Designing a nanobody against a bacterial nucleotidyltransferase

The target, a bacterial nucleotidyltransferase: MNMPYGLLERDLEHILAAVKSLPEISQLVLFGSRAKGNFKTGSDVDLAIKGAEVNYETALKLAEILNEEKPLPYFFDVVHYEGVTEPRLIEHIDRVGVVLYSKDALRK

The starting nanobody: EVQLVESGGGLVQPGGSLRLSCAASGFIFSLASMSWVRQAPGKGLEWIGRIGLGGIIDYNPSLQSLVTISRDNSKNTLYLQMNSLRAEDTATYYCARQDSVFGDGELYWGQGTTVTVSS

Folding the sequences together gives this model.
């Protein structure tokens, strides 16, 4: 059974459903140790969200949904990509991040 | 080398307030998720809460009304504000680096700061 990034495939489907419930989100990007492949079982799931109307409140709402979902055995850390100011984090997300969801790609 | 140094503990009366600080060095603080944990005398560890690099906070529900976690990335400092303290809040309080974007996923602990709530 494949567990990409240490995430069960059905759990990825639950994550995507949560993201789709917030229509301002145009992309979801996995970063951090899970994207690099050096994670441990207890590592956070680090997610960046993108979108023209995405803000900190959007990130907070997504994090609340994901961290309160009882069948998901993970801790989620959500950042609003356009609000990130640390250049090393921007470079990491841009170069290493794994796009898990893109609104425009799904339409095509 | 990862270093975490807690401070701000001491003796406080019931109903009082304290703010604990955790000074961090040896890693990029803004890219780490941080936690507070406490241990009452003779008891096991009790998780208080976690703050992520995006500022998202996850609290132990039983403590959420009593504590506030914050961070100041410009000072490499994690804070724990505690209010309405009771005798059962007497404990050694530890900060921890839970995870880091560029780290190895290892959990790192400070030496702790002791809070005593007594009249």
């Amino acid at each position: 059974m494949n567990m990409p990034y240490g995430l069960l495939e059905r759990d990825l489907e639950h994550i995507l459903a949560a993201v789709k419930s917030l229509p301002e989100i145009s992309q979801l990007v996995l970063f951090g140790s899970r994207a690099k492949g050096n994670f441990k079982t207890g590592s956070d799931v680090d997610l960046a969200i993108k979108g023209a109307e995405v803000n900190y409140e959007t990130a907070l709402k997504l994090a609340e949904i994901l961290n309160e979902e009882k069948p998901l055995p993970y801790f989620f850390d959500v950042v609003h990509y356009e609000g990130v100011t640390e250049p090393r984090l921007i470079e990491h997300i841009d170069r290493v991040g794994v796009v898990l969801y893109s609104k425009d790609a799904l339409r095509k | 080398e990862v270093q975490l140094v807690e401070s701000g503990g001491g003796l406080v009366q019931p109903g009082g307030s304290l703010r604990l600080s955790c000074a961090a060095s040896g890693f990029i603080f803004s890219l780490a998720s941080m936690s507070w944990v406490r241990q009452a005398p003779g008891k096991g560890l009790e998780w208080i809460g976690r703050i992520g690099l995006g500022g998202i906070i996850d609290y132990n529900p039983s403590l959420q009304s009593l504590v506030t976690i914050s961070r100041d990335n410009s000072k490499n400092t994690l804070y724990l504000q505690m209010n309405s303290l009771r005798a059962e809040d007497t404990a050694t309080y530890y900060c921890a680096r839970q995870d880091s974007v560029f780290g190895d996923g290892e959990l790192y602990w400070g030496q702790g700061t002791t809070v005593t709530v007594s009249s």

Let's begin with the site, numbering each chain sequentially rather than by an antibody scheme. The target presented an acidic cluster of D44, D46 and D77, and a largely hydrophobic surface including A59, L60, A63 and F75. It also offered a stretch from F31 to K36, and a helix carrying R88, L89 and H92.

The starting nanobody used all three binding loops. In CDR1, I28 and L31 rested on target R88 and L89. In CDR2, R50 formed a salt bridge with target D44, and I56 lay against target L60 and A63. In CDR3, V101 and F102 both reached target H92.

Each candidate carried one or more replacements in the template, meaning the best nanobody so far. All structures and binding effects were model predictions, and experiments might show otherwise.

1. We start with S to K at position 33, in CDR1, where the serine hydrogen-bonded to target D44. The candidate ranked about the same, and the template stayed. The lysine could not be placed reliably, so its contacts offered no explanation.

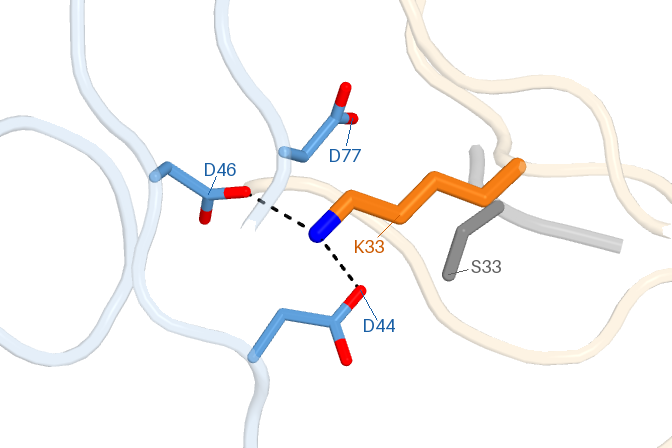
S to K at position 33, with the old side chain gray, the new one orange, and target D44, D46 and D77 blue. Dashes in these pictures mark polar contacts in a single prediction; a bond that most other predictions lack is treated as absent in the text.

2. In CDR2 came G to R at position 55, whose backbone had hydrogen-bonded to target Y56. Predicted binding was essentially unchanged, and glycine remained. The arginine only grazed target Y56 and D77, while binder G54 gained a backbone hydrogen bond to D77, perhaps an even trade.

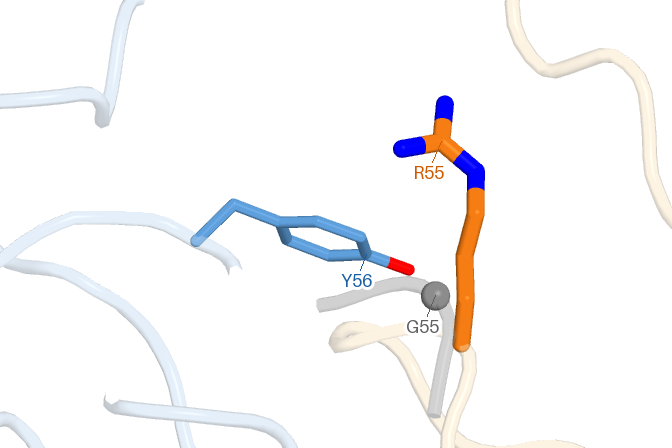
G to R at position 55, beside target Y56.

3. Further along CDR2, D to Y at position 58 replaced an aspartate that scarcely reached target F75. This was a predicted gain and became the template. The tyrosine packed against target A63, and contacts shifted elsewhere: binder S33 bonded to target D77, and binder S100 to the backbone of target S33. An aromatic ring probably suited this hydrophobic surface better than a carboxylate.

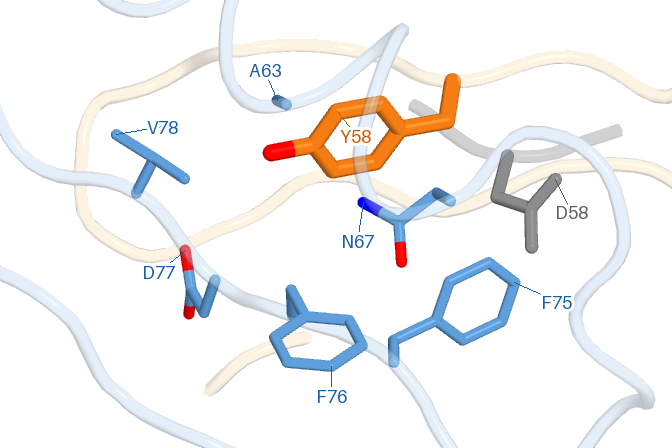
D to Y at position 58, with target A63, F75, D77 and V78.

4. L to N at position 31 changed a CDR1 leucine lying against target E86 and L89. The candidate was predicted to bind worse and was dropped. Asparagine made only glancing contact with target E86 and R88, suggesting that a polar amide could not reproduce the leucine's packing.

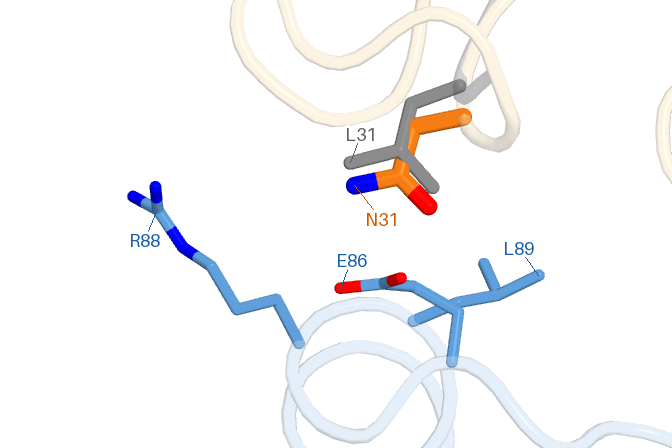
L to N at position 31, near target E86, R88 and L89.

5. Now to CDR3, and S to L at position 100. The serine sat against target G32 and S33, with backbone hydrogen bonds to target S33 and K36 and a side-chain bond to D46. The candidate ranked far worse, so serine stayed. The leucine's placement was uncertain, though a bulky hydrophobic group may have fitted this polar spot poorly.

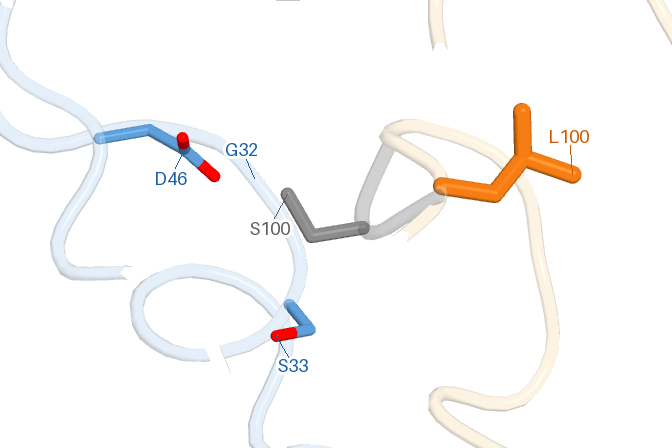
S to L at position 100, with target G32, S33 and D46.

6. Next door, V to Q at position 101 replaced a valine that touched target H92 and bonded through its backbone to K36. This was expected to reduce affinity and was not kept. Glutamine lay against target F31 instead, and binder S100 lost its backbone hydrogen bonds. The longer, polar side chain probably unsettled the loop.

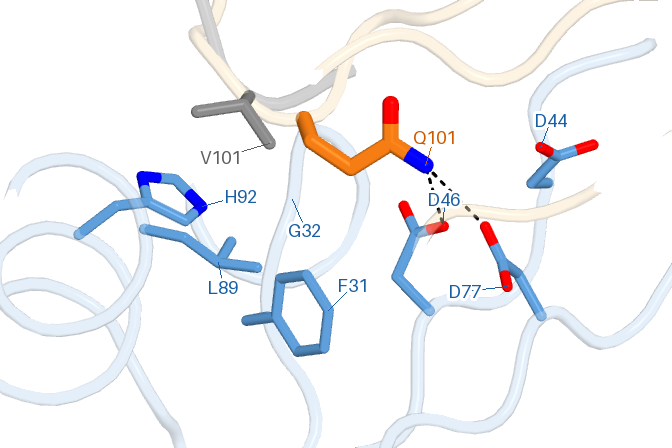
V to Q at position 101, with target F31, G32, L89 and H92.

7. D to H at position 104 altered a CDR3 residue that contacted target N38 and K40 and made backbone hydrogen bonds to target S33 and S43. The ranking hardly moved, and the template stood. Histidine kept those contacts and added bonds to the backbones of target N38 and K40. Binder S33 lost its bond to target D77, however, possibly offsetting them.

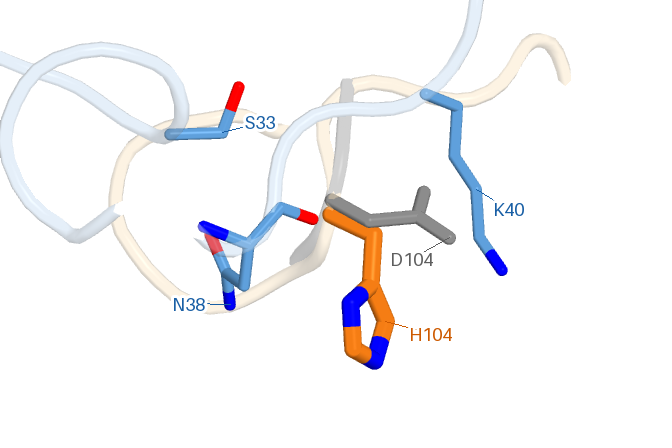
D to H at position 104, beside target S33, N38 and K40.

8. Back in CDR1, S to N at position 33 replaced a serine now bonded to target D77. The candidate ranked level with the template and was set aside. Asparagine bonded to target D44 instead, apparently exchanging one acidic partner for a comparable one.

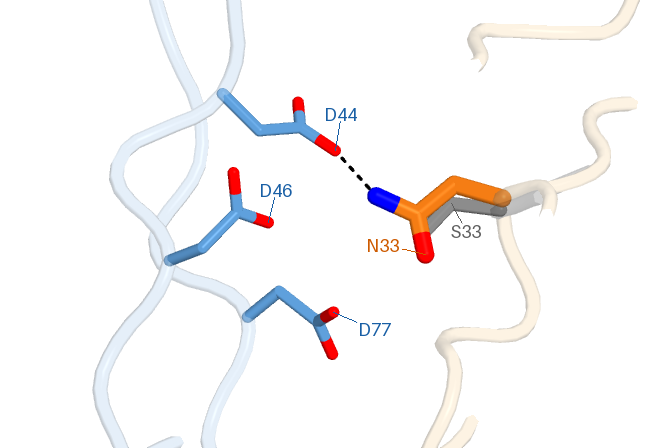
S to N at position 33, with target D44, D46 and D77.

9. L to K at position 53 changed a CDR2 leucine that rested on target F31 and D77, its backbone bonded to the latter. Predicted binding stayed similar, and leucine was retained. The lysine formed salt bridges with target D44, D46 and D77, but binder D99 now sat near like charges and binder S100 lost its backbone bonds. Those costs may have cancelled the attraction.

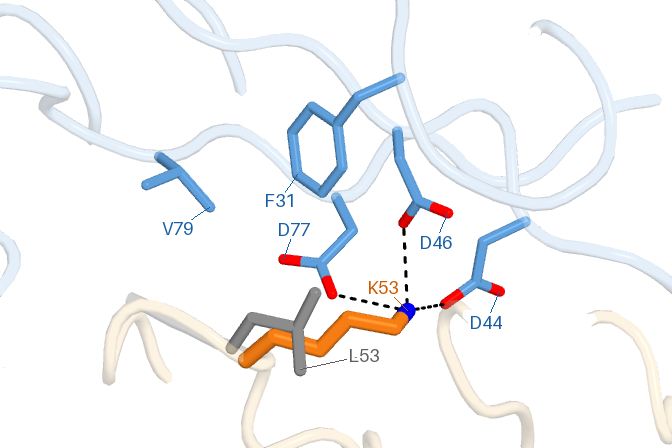
L to K at position 53, with target F31, D44, D46 and D77.

10. S to G at position 100 removed the side chain of a residue that touched target G32 and S33 and bonded to target S33, K36 and D46. The result was neutral, leaving the template in place. Glycine kept the backbone bond to target S33, while binder D99 and V101 found contacts with target S43 and F31, which may have compensated for those lost.

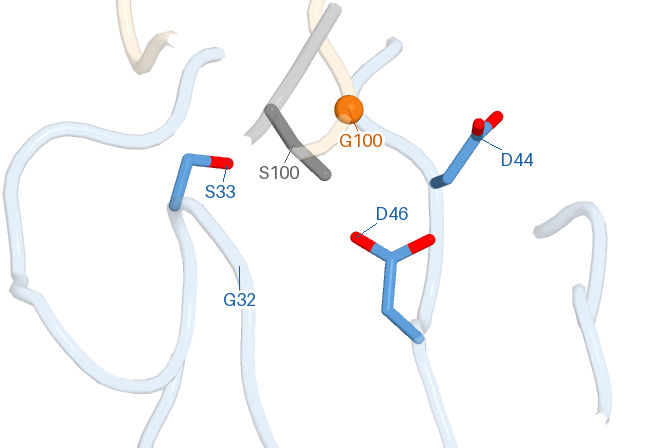
S to G at position 100, near target G32, S33, D44 and D46.

11. S to K at position 33 returned, now with binder Y58 present and the serine bonded to target D77. It was predicted to boost binding and joined the template. The lysine formed salt bridges with target D44 and D46 and packed against D77, to which binder Y58 gained a hydrogen bond. Charge pairing was the likely benefit. Notice that the same replacement had been neutral in the starting nanobody, so its value seemed to depend on position 58.

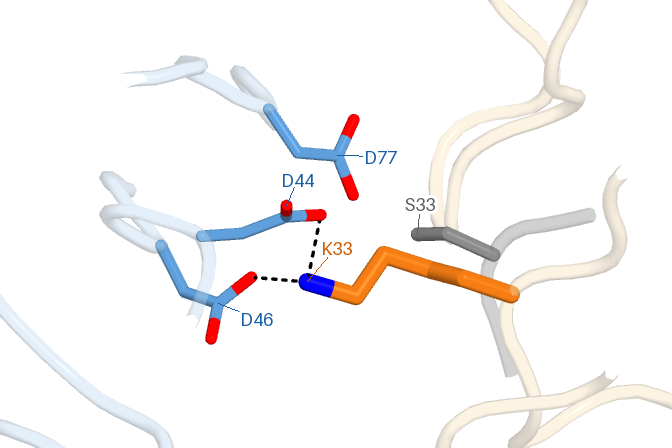
S to K at position 33, beside target D44, D46 and D77.

12. I to T at position 57 changed a CDR2 residue with no persistent target contact. A large predicted loss followed, and isoleucine stayed. Threonine had no lasting contact either, yet binder Y58 lost its hydrogen bond to target D77, and binder S100 its bonds to target K36 and D46. The isoleucine may have supported the loop's shape, but direct contacts did not explain the result.

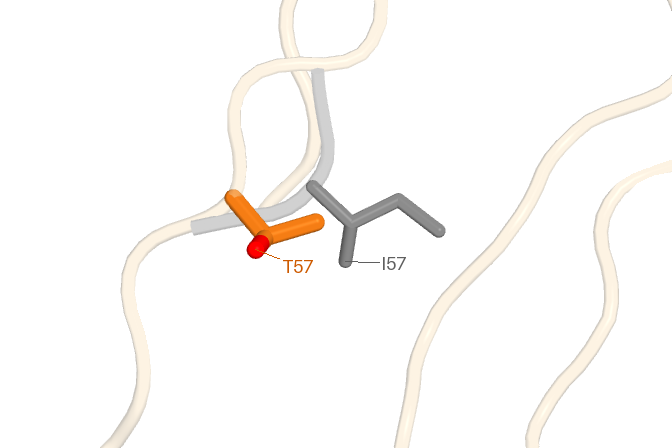
I to T at position 57, with no target residue close enough to draw.

13. Consider next Y to T at position 58. By now the tyrosine lay against target A63, F75 and D77, hydrogen-bonding to D77 and the backbone of V78. The candidate was predicted to bind far worse and was discarded. Threonine held none of these contacts, presumably because it was too short to reach, despite having a hydroxyl.

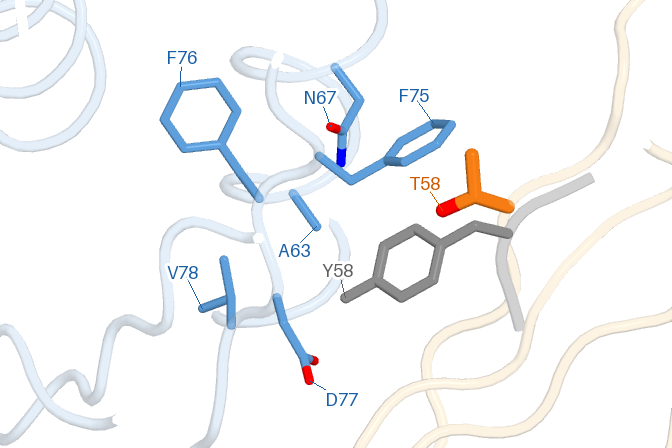
Y to T at position 58, with target A63, F75, D77 and V78.

14. L to K at position 31 replaced the leucine nestled against target E86, R88 and L89. This was expected to reduce affinity sharply, so leucine remained. Of those partners, lysine kept only E86, without a salt bridge. As with asparagine, lost hydrophobic packing was a plausible cause, perhaps compounded by the positive charge of target R88.

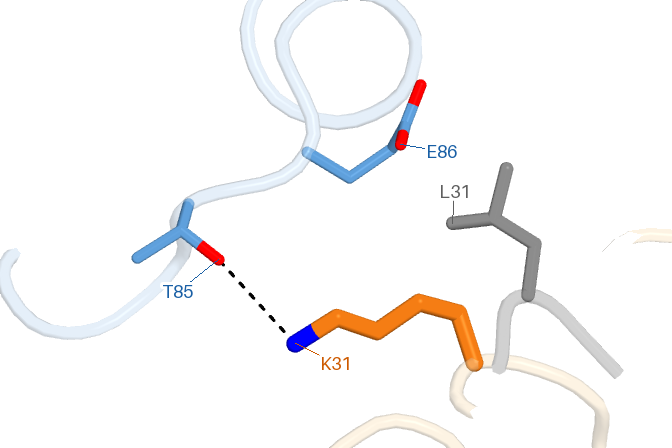
L to K at position 31, near target T85 and E86, with the old binder laid onto the new pose.

15. This candidate combined F to V at position 29, in CDR1, with I to T at position 57. Neither original residue touched the target consistently. It ranked worse and was dropped. The new residues made no steady contact either, while binder S100 and G103 lost backbone bonds to target K36. An indirect effect on loop shape seemed possible, although position 29 was never changed alone.

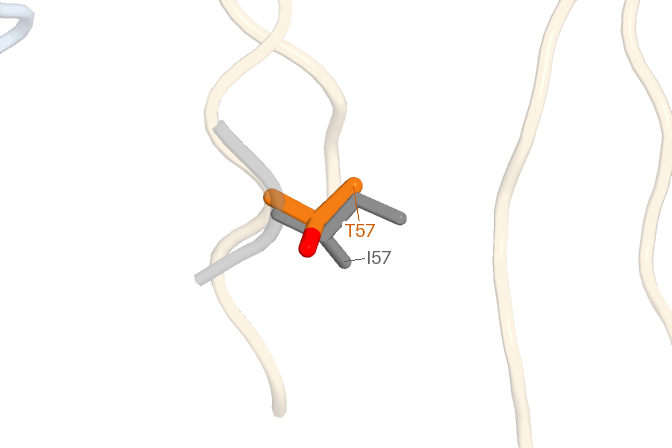
I to T at position 57, with no target residue near enough to show.

16. I to N at position 28 came with Y to F at position 58. The isoleucine had rested on target R88, and the tyrosine had combined packing around target A63 and F75 with bonds to D77 and V78. The pair was predicted to diminish binding greatly and was rejected. Asparagine lost touch with target R88, while phenylalanine packed against target A63, N67 and F75 but lacked the hydrogen-bonding hydroxyl. Either replacement, or both, could have been responsible.

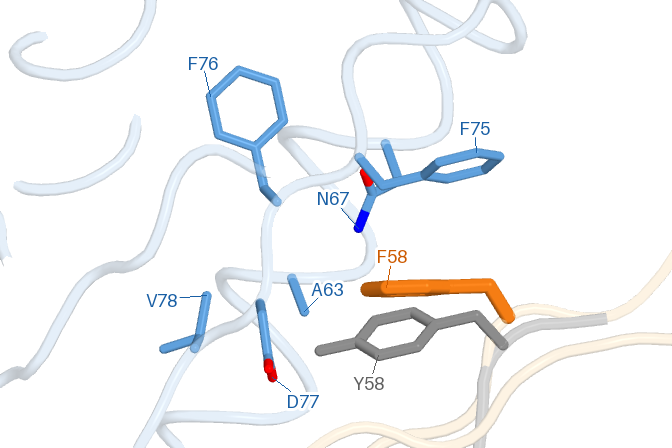
Y to F at position 58, with target A63, N67, F75 and D77.

17. Y to Q at position 58 exchanged that same tyrosine, with its contacts to target A63, F75, D77 and V78, for a flexible amide. The candidate ranked far worse, and tyrosine stayed. Glutamine merely brushed target N67 and F75, and binder R50 also lost its packing against F75. The ability to hydrogen-bond apparently did little here without the ring.

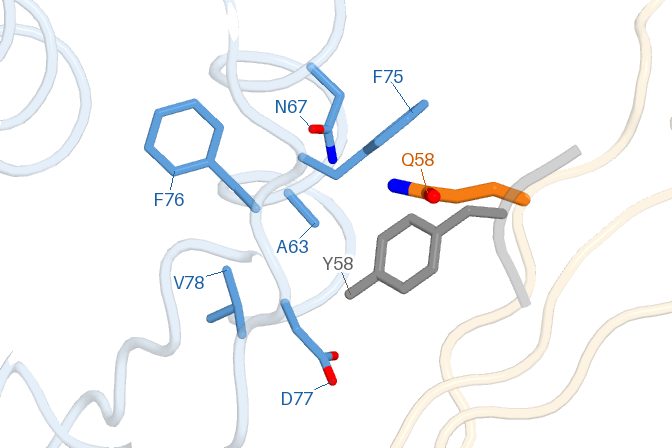
Y to Q at position 58, near target A63, N67, F75 and D77.

18. K to S at position 33 was paired with I to T at position 57. The lysine had bridged to target D44 and D46, whereas the isoleucine had no regular partner on the target. The outcome was a predicted loss, and neither was kept. Serine made just a hydrogen bond to target D44, and binder Y58 and S100 lost the same bonds as in candidate 12. Since T57 alone had ranked far worse, this loss could not be assigned to the missing lysine.

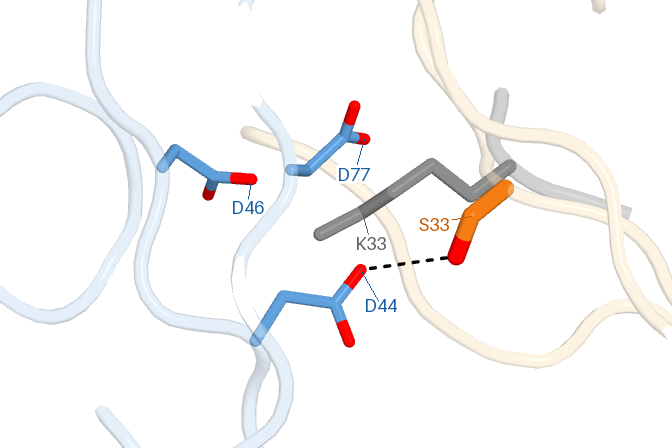
K to S at position 33, with target D44, D46 and D77.

19. In CDR3, Q to K at position 98 accompanied S to D at position 100. The glutamine had only skimmed target D44, while the serine touched target G32 and bonded to K36 and D46. Together they were expected to enhance affinity, and both entered the template. Binder K98 had no stable target contact. Binder D100 hydrogen-bonded to target S33 and S43 and kept the backbone bond to K36, despite lying near the like charge of target D46. Binder F102 also gained packing against target L89 and H92. The new contacts may have outweighed the repulsion, but neither replacement was tested alone.

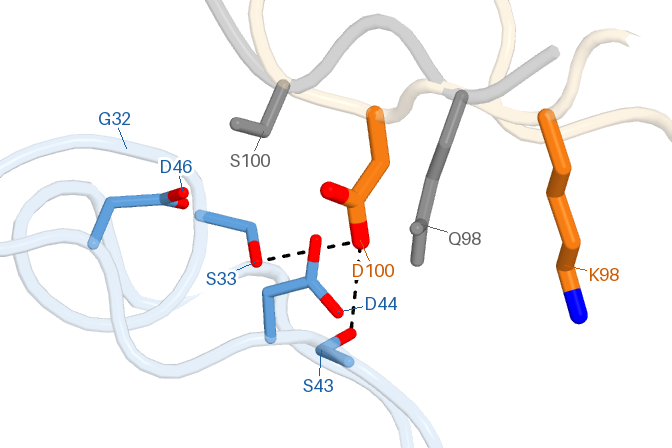
Q to K at position 98 and S to D at position 100, with target G32, S33, S43, D44 and D46.

Candidate 19 was the best overall, with this sequence: EVQLVESGGGLVQPGGSLRLSCAASGFIFSLAKMSWVRQAPGKGLEWIGRIGLGGIIYYNPSLQSLVTISRDNSKNTLYLQMNSLRAEDTATYYCARKDDVFGDGELYWGQGTTVTVSS

It carried K33, Y58, K98 and D100, and ranked far better than the starting nanobody. Its interface was predicted with moderate confidence.

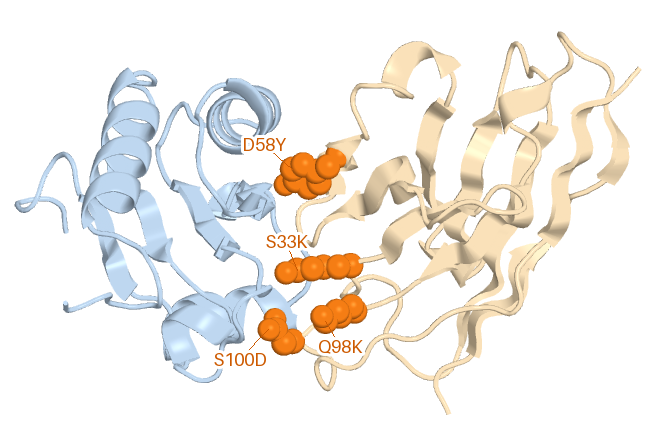
The whole final complex, with the target pale blue, the binder pale orange and side chains that differ from the start as orange spheres.

So what did this target want from a binder? The predictions favored tyrosine at position 58, with its ring against target A63 and F75 and its hydroxyl reaching D77 and V78. Alongside that tyrosine, they favored lysine at position 33, which joined binder R50 in facing the target's acidic cluster. They also preferred hydrophobic residues at binder positions 31 and 101, leucine and valine, against the region from target E86 to H92. Binder I28, L53, I56 and F102 supplied further packing. Position 100 accepted small or short polar residues, with aspartate doing best when accompanied by K98.

The predictions argued against polar or charged replacements at position 31, glutamine at 101, bulky leucine at 100 and loss of the ring at 58. They also favored keeping binder I57, even though it made no steady contact with the target. Extra salt bridges or hydrogen bonds, as at positions 53 and 104, brought no predicted gain in candidates that gave up contacts elsewhere.